Target, a polymerase nucleotidyl transferase domain-containing protein from Clostridium: MKLIKDSGIDIDMLYDVIALCTFGSYNESCWDKERSDIDVMVLSNTELEWTREMEIEDYLTHHLSVYFNHENIHITFINDFVYPFGEIMISSPNKIILQEERYLDYILGYSSFKRDREYLEIMRDYHLKEGGF

Starting minibinder, 91 residues long: PSFAEELHELLKRHFERYKAASTVESLERVLDDFYFSASPFLGGNEDAKELVRDLAEVYEETKRTAKTPAQWRQGLLKMFRLGIRFLESLQ

Co-folded model of the target and the binder:
């Protein structure tokens, strides 16, 4: 498994990106060079305009296909806490952090988001038990 | 909506579909839908004649040579770049 942090990403090209990670089968023993994509997740500060997403897509698919020596690169863009992608970004062992302060903010925000969801699920389960079967 | 606004929306819609597509079949469908929507629309604008020709060339080359999802993606990205460059030239 090649590490994305060693890919030589042009930081100036990605001025609005907080972090990149690999995910899916590439991070697991089931990845098959002949059949699998390399899934890459792009975490941005805000929702990107589609033209900017296209610029990033074009750059990354070219640059990473050379680095990984694999033509099938699939890019997923995130900017919020949509489950399960936030968990995937935080837990991925193969990432590069381009904006450390923003990434720390994301981690803290996700922890708060996850705690709020768990609270609502606990209260829902409690309500269902109080209401009967 | 202006000609430029309509072209911008056409590009946006098909790029969104491009992002969601993961197979040769779905990528080919996006390419076909984009080309056959864009070509007649652009053909009605004298300033877009070169763009129409360039899109046709990329479309035909992609259909003839692409075999992998990555190759289909590259064809689509080429077409989107041509559209965006044309939009920029209108400003």
């Amino acid at each position: 498994m090649k590490l994305i942090k060693d890919s030589g990403i042009d930081i100036d090209m990605l001025y609005d990106v907080i972090a990149l990670c690999t995910f899916g089968s590439y991070n697991e023993s089931c990845w098959d060079k002949e059949r699998s994509d390399i899934d890459v997740m792009v975490l941005s500060n805000t929702e990107l305009e589609w033209t900017r997403e296209m610029e990033i897509e074009d750059y990354l698919t070219h640059h990473l296909s050379v680095y990984f020596n694999h033509e099938n690169i699939h890019i997923t863009f995130i900017n919020d806490f949509v489950y399960p992608f936030g968990e995937i970004m935080i837990s991925s062992p193969n990432k590069i952090i381009l904006q450390e302060e923003r990434y720390l903010d994301y981690i803290l925000g996700y922890s708060s988001f996850k705690r709020d969801r768990e609270y609502l699920e606990i209260m829902r389960d409690y309500h269902l038990k109080e209401g009967g079967f | 909506p202006s000609f430029a606004e309509e072209l911008h929306e056409l590009l946006k819609r098909h790029f969104e579909r491009y992002k969601a597509a993961s197979t040769v079949e779905s990528l080919e469908r996006v390419l076909d839908d984009f080309y056959f929507s864009a070509s007649p629309f652009l053909g009605g604008n004298e300033d877009a004649k070169e763009l129409v020709r360039d899109l046709a060339e990329v479309y035909e080359e992609t259909k003839r040579t692409a075999k992998t999802p990555a190759q289909w993606r590259q064809g689509l990205l080429k077409m989107f770049r041509l559209g965006i460059r044309f939009l920029e030239s209108l400003q």

The site centres on a target helix bearing hydrophobic W50 and M54 and acidic E53, E57 and D58. Nearby strands and loops contribute D37, D39, E71, N72, H74 and F77. The binder faces this surface mainly with helices 1 and 4.

All structures, and all verdicts on whether binding rises, falls or holds, are computed rather than measured. Each trial is compared with the parent sequence, the best design up to that point.

What happens with S22→R, in a binder loop? Predicted binding is improved, and R22 joins the parent sequence. Serine has no lasting contact with the target, whereas arginine forms salt bridges with target D37 and D39 and lies against H74, to which it also hydrogen-bonds. A long, positive side chain appears to suit this acidic patch.

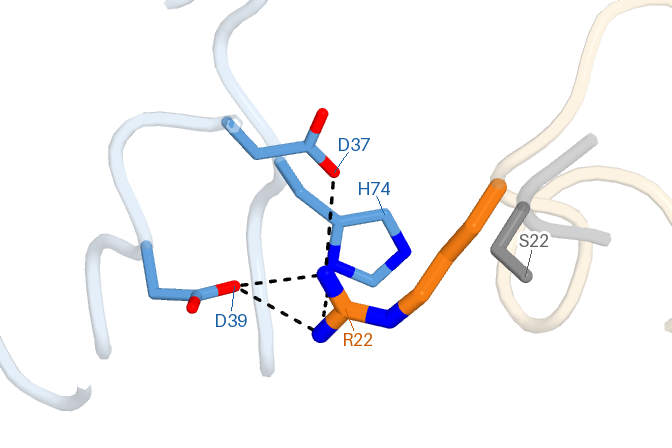
S22→R beside target D37, D39 and H74, with the old side chain gray, the new one orange and target residues blue. Dashes in these pictures mark polar contacts in a single prediction; the text follows the consensus of the predictions, so the two can differ.

How does R22→Q fare at the same position? It ranks far worse, so arginine stays. Glutamine still rests against target H74 but loses the hydrogen bond to it and the salt bridges to D37 and D39. Elsewhere, binder R73 meets target H74, and binder T68 leaves target E71. A polar side chain without charge seems a poor substitute.

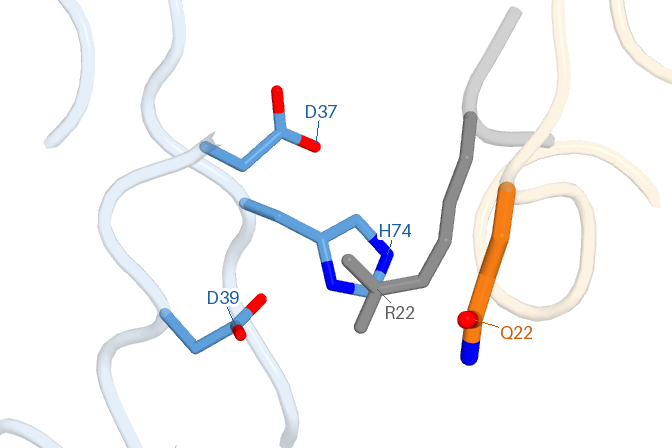
R22→Q with target D37, D39 and H74.

Does S26→A, in binder helix 2, make a difference? Predicted binding is essentially unchanged, and the replacement is not kept. Neither side chain engages the target consistently, which probably explains the indifference.

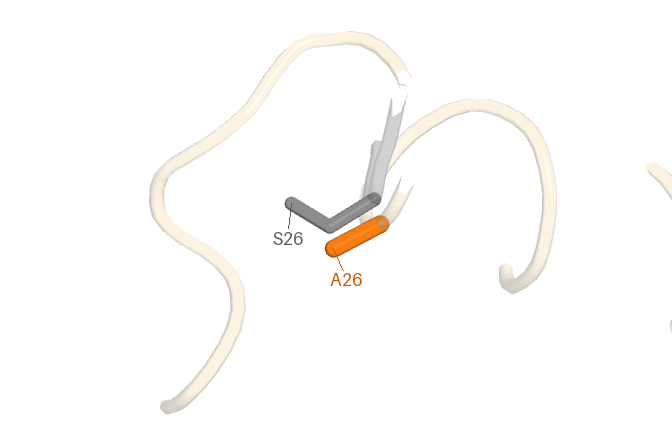
S26→A, with no target residue near enough to be drawn.

What comes of R22→T + F80→W, in the binder's loop and helix 4? The modelled interaction gets weaker, and both are dropped. Threonine only grazes target H74 and lacks arginine's salt bridges and hydrogen bond, while binder T68 loses touch with target E71. Tryptophan meets target M54, as phenylalanine does. The loss of R22 is the likelier cause, but the trial cannot separate the two replacements.

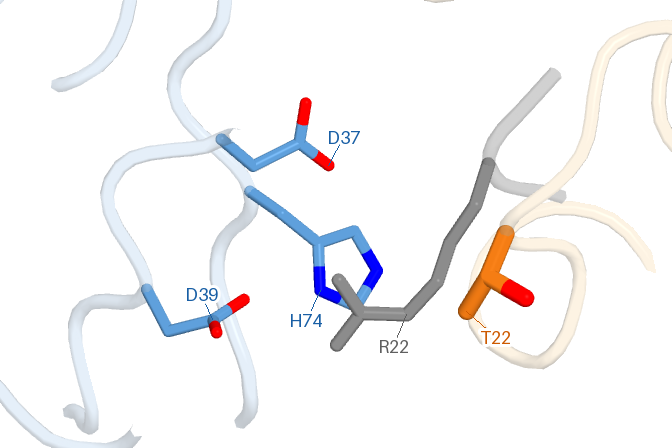
R22→T with target D37, D39 and H74.

How does A70→Q, in binder helix 4, compare with the parent sequence? It ranks worse, and alanine remains. Alanine simply sits against target E71. Glutamine touches target T61, S65 and E71, hydrogen-bonds to the T61 backbone, and makes a backbone-to-backbone hydrogen bond with E71. These added contacts do not explain the decline, and they show that more contact need not mean a better design.

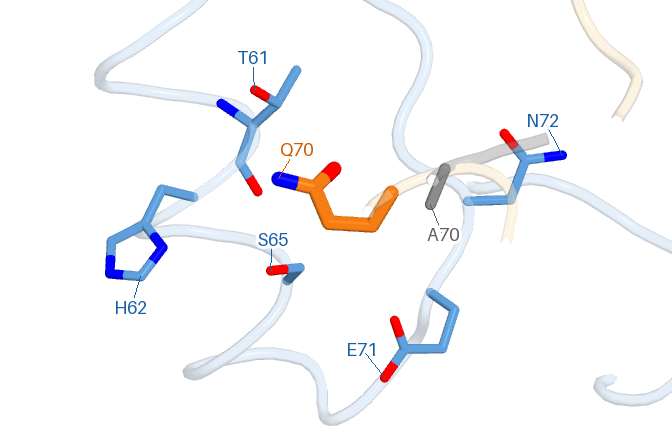
A70→Q among target T61, H62, S65, E71 and N72.

What is the effect of P69→K + L77→R, both in binder helix 4? Computed binding goes up, and both are carried forward. Lysine keeps proline's contact with target N72 and adds a salt bridge to D37. At binder position 77, leucine's contact with target E57 gives way to an arginine that lies along M54 and pairs with D58. Binder I84 loses contact with target M54. Each replacement brings positive charge to an acidic surface, a plausible benefit, though this trial alone credits neither.

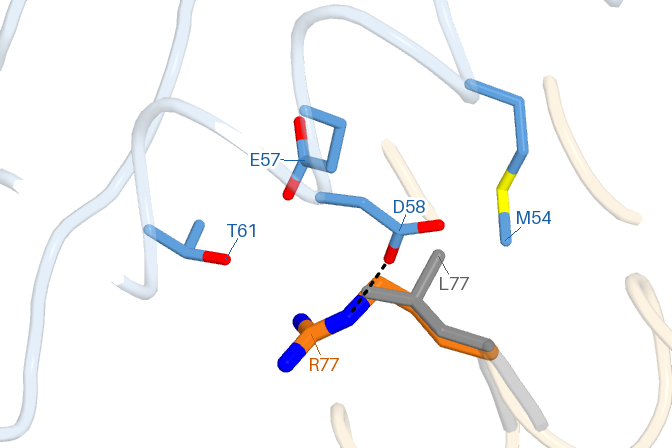
L77→R with target M54, E57, D58 and T61.

What does adding a hydroxyl through F15→Y do in binder helix 1? Predicted binding is reduced, so phenylalanine is retained. Both rings touch target W50 and M54, but tyrosine hydrogen-bonds to E53 where phenylalanine nestles against it. Other contacts shift too: binder K19 leaves target F77, and binder R77 gives up target M54 while gaining a salt bridge to E57. The new polar bonds may not repay the disturbed packing.

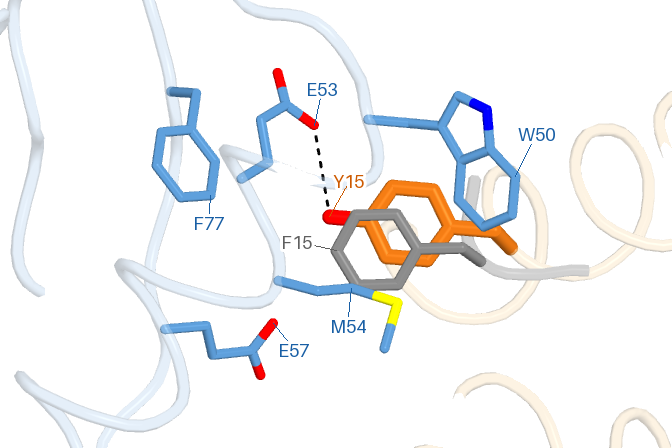
F15→Y among target W50, E53, M54, E57 and F77.

Where does R73→E, a charge reversal in binder helix 4, rank? Far worse than the parent sequence, which stays as it is. Arginine forms a salt bridge with target D37, while glutamate finds no stable partner. Binder R22 also loses its bridge to D37, and binder K19 its backbone hydrogen bond to target H74. Repulsion from the acidic patch probably unsettles the neighbouring contacts.

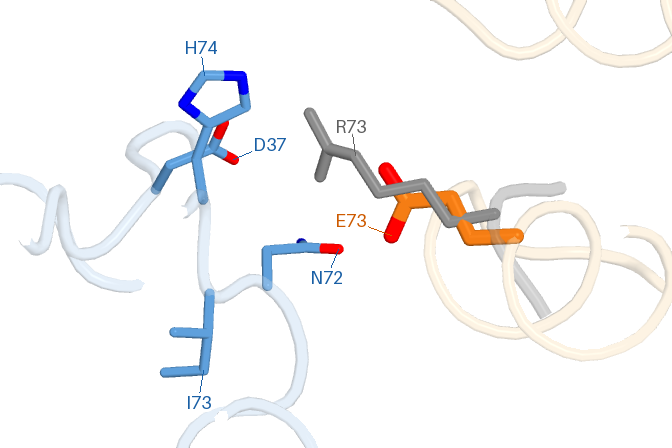
R73→E with target D37, N72, I73 and H74.

What follows from H8→N, in binder helix 1? The modelled interaction gets stronger, and N8 enters the parent sequence. Histidine both leans on target W50 and hydrogen-bonds to it, whereas asparagine keeps just the hydrogen bond. Binder I84 meanwhile gains contact with target T51 and M54. Perhaps the smaller side chain lets the surfaces settle together while preserving the polar link.

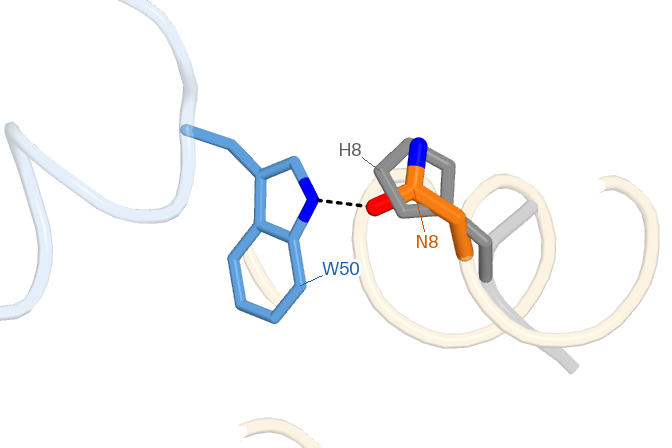
H8→N beside target W50.

How does the design respond to F80→D, in binder helix 4? Computed binding goes down sharply, and the replacement is discarded. Phenylalanine lies against target W50 and M54. The aspartate variant cannot be placed reliably, so its contacts are unknown. A likely reason for the fall is that a small, charged group cannot cover this hydrophobic surface and is costly to remove from water.

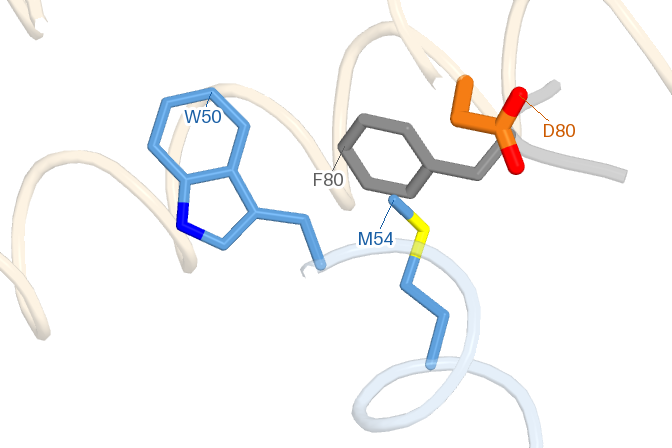
F80→D with target W50 and M54.

What about L11→H, in binder helix 1? It ranks about the same, and the parent sequence keeps leucine. Both side chains rest against target W50, suggesting that a more polar ring can supply this contact about as well.

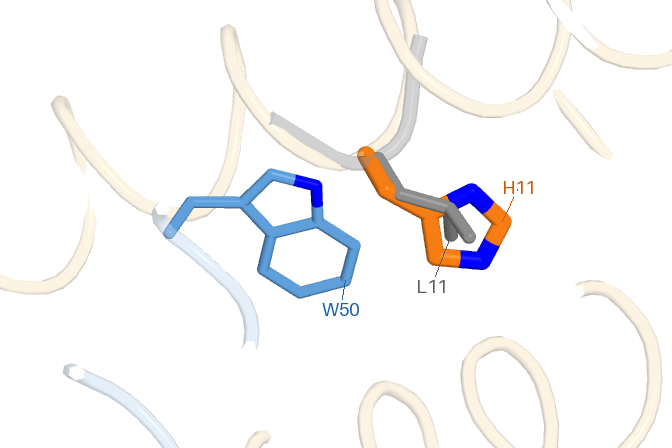
L11→H beside target W50.

Does K69→V, in binder helix 4, alter the picture? Computed binding holds roughly level, and lysine stays. Valine forfeits the salt bridge to target D37 and only brushes N72. That bridge therefore seems dispensable, which points toward R77 as the more useful half of P69→K + L77→R, although a benefit from removing proline remains possible.

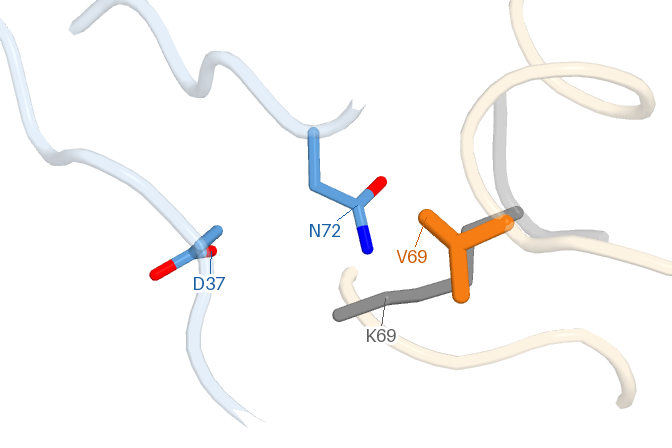
K69→V with target D37 and N72.

What results from K12→I, in binder helix 1? The modelled interaction gets much weaker, so lysine is kept. Either residue touches target W50, and the only contact lost is the close fit of binder R77 against target D58. The contacts do not account for so large a drop.

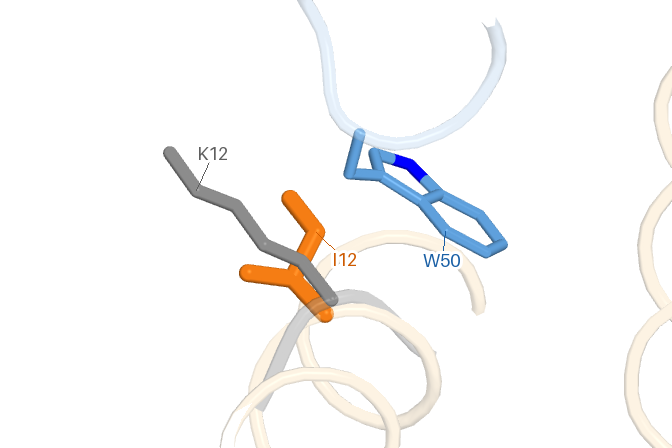
K12→I beside target W50.

How does N8→V turn out in binder helix 1? Predicted binding is greatly reduced, and asparagine remains. Valine touches target W50, but its side chain cannot hydrogen-bond, and binder R77 slips away from target M54. Since histidine and asparagine both bond to W50, that polar link seems more valuable here than nonpolar contact alone.

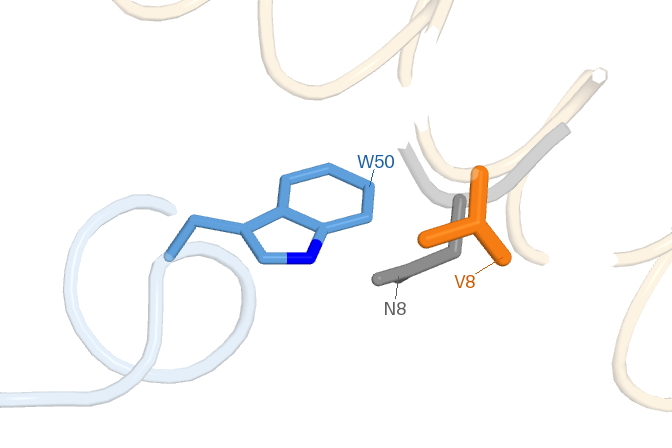
N8→V beside target W50.

What happens with E57→A + L82→H, in the binder's helices 3 and 4? The variant ranks about level with the parent sequence, and neither replacement is adopted. Binder E57, distinct from the target's E57, makes no persistent contact with the target, nor does binder L82 or either new residue. The result fits positions outside the interface.

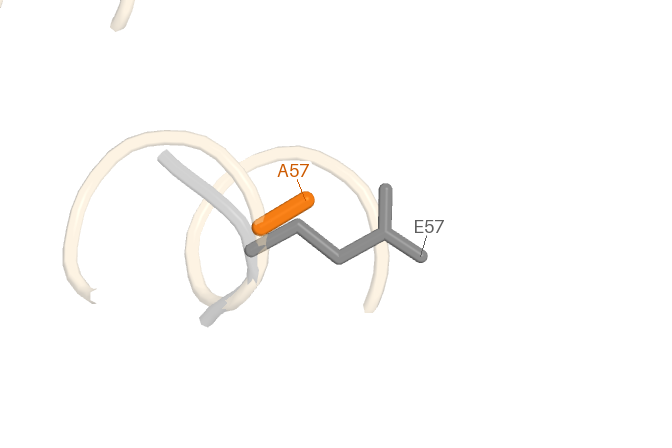
Binder E57→A, with no target residue close enough to be shown.

Which way does R22→H + L77's successor R77→M, in the binder's loop and helix 4, move the prediction? Computed binding goes down, and both arginines stay. Histidine still touches target H74 but loses the hydrogen bond and the salt bridges to D37 and D39. Methionine lies along target M54, E57 and D58 without pairing with D58's charge. Either loss of positive charge could be responsible, or both.

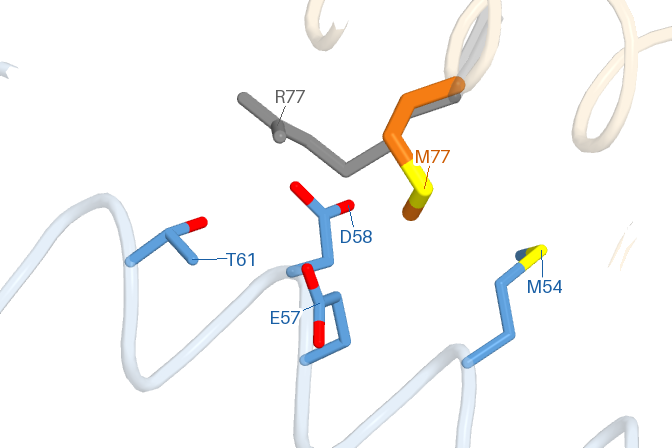
R77→M with target M54, E57, D58 and T61.

What does R77→Y do on its own in binder helix 4? It ranks worse and is set aside. Tyrosine covers target M54, E57 and D58, much as methionine does, but lacks arginine's salt bridge to D58. With leucine and methionine also found in lower-ranked designs, charge appears to matter more here than breadth of contact.

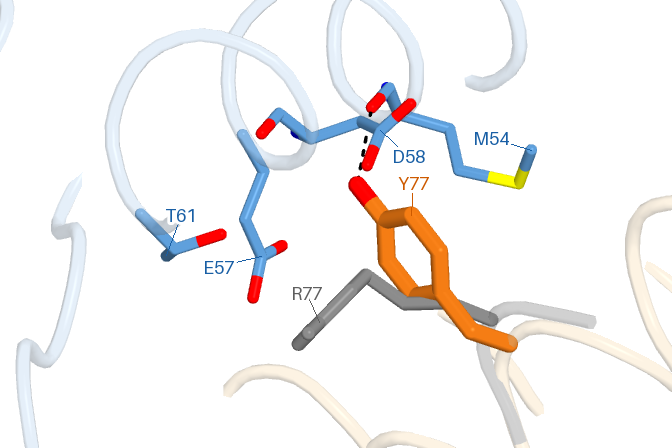
R77→Y with target M54, E57, D58 and T61.

The best design overall carries H8→N + S22→R + P69→K + L77→R and ranks far better than the start: PSFAEELNELLKRHFERYKAARTVESLERVLDDFYFSASPFLGGNEDAKELVRDLAEVYEETKRTAKTKAQWRQGLRKMFRLGIRFLESLQ

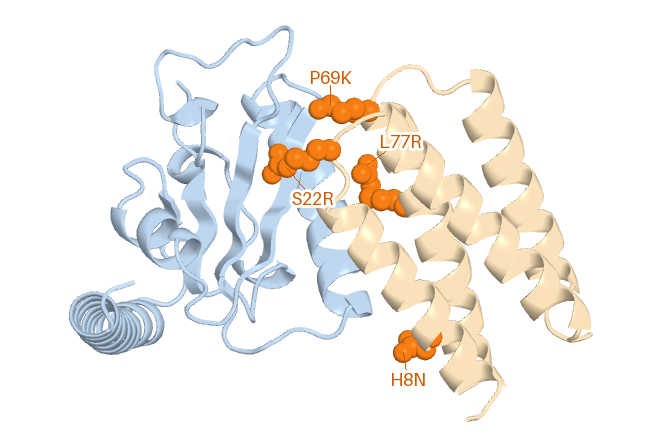
The whole final complex, with the target pale blue, the binder pale orange and side chains that differ from the start as orange spheres.

The predictions favor a binder that covers target W50 and M54 with hydrophobic side chains and meets the surrounding acids with positive ones. Binder F15 and F80 provide the aromatic cover, supported by L11 and I84. Beside target W50, binder position 8 does best with a small hydrogen-bonding residue, and position 12 prefers lysine to isoleucine.

Arginine is favored at binder position 22, facing target D37, D39 and H74, and at position 77, facing target D58. Binder R73 is also worth keeping, although its bridge to target D37 is not seen in every model. Binder Y18, K19 and R81 make polar links to target E57, E53 and D58 respectively, but are untested. Binder positions 11, 26, 57, 69 and 82 tolerate the replacements tried.

On the binder, the predictions argue against acids at 73 or 80, giving up arginine at 22 or 77, valine at 8, isoleucine at 12, and enlarging F15 to tyrosine or A70 to glutamine, even though these last two add hydrogen bonds.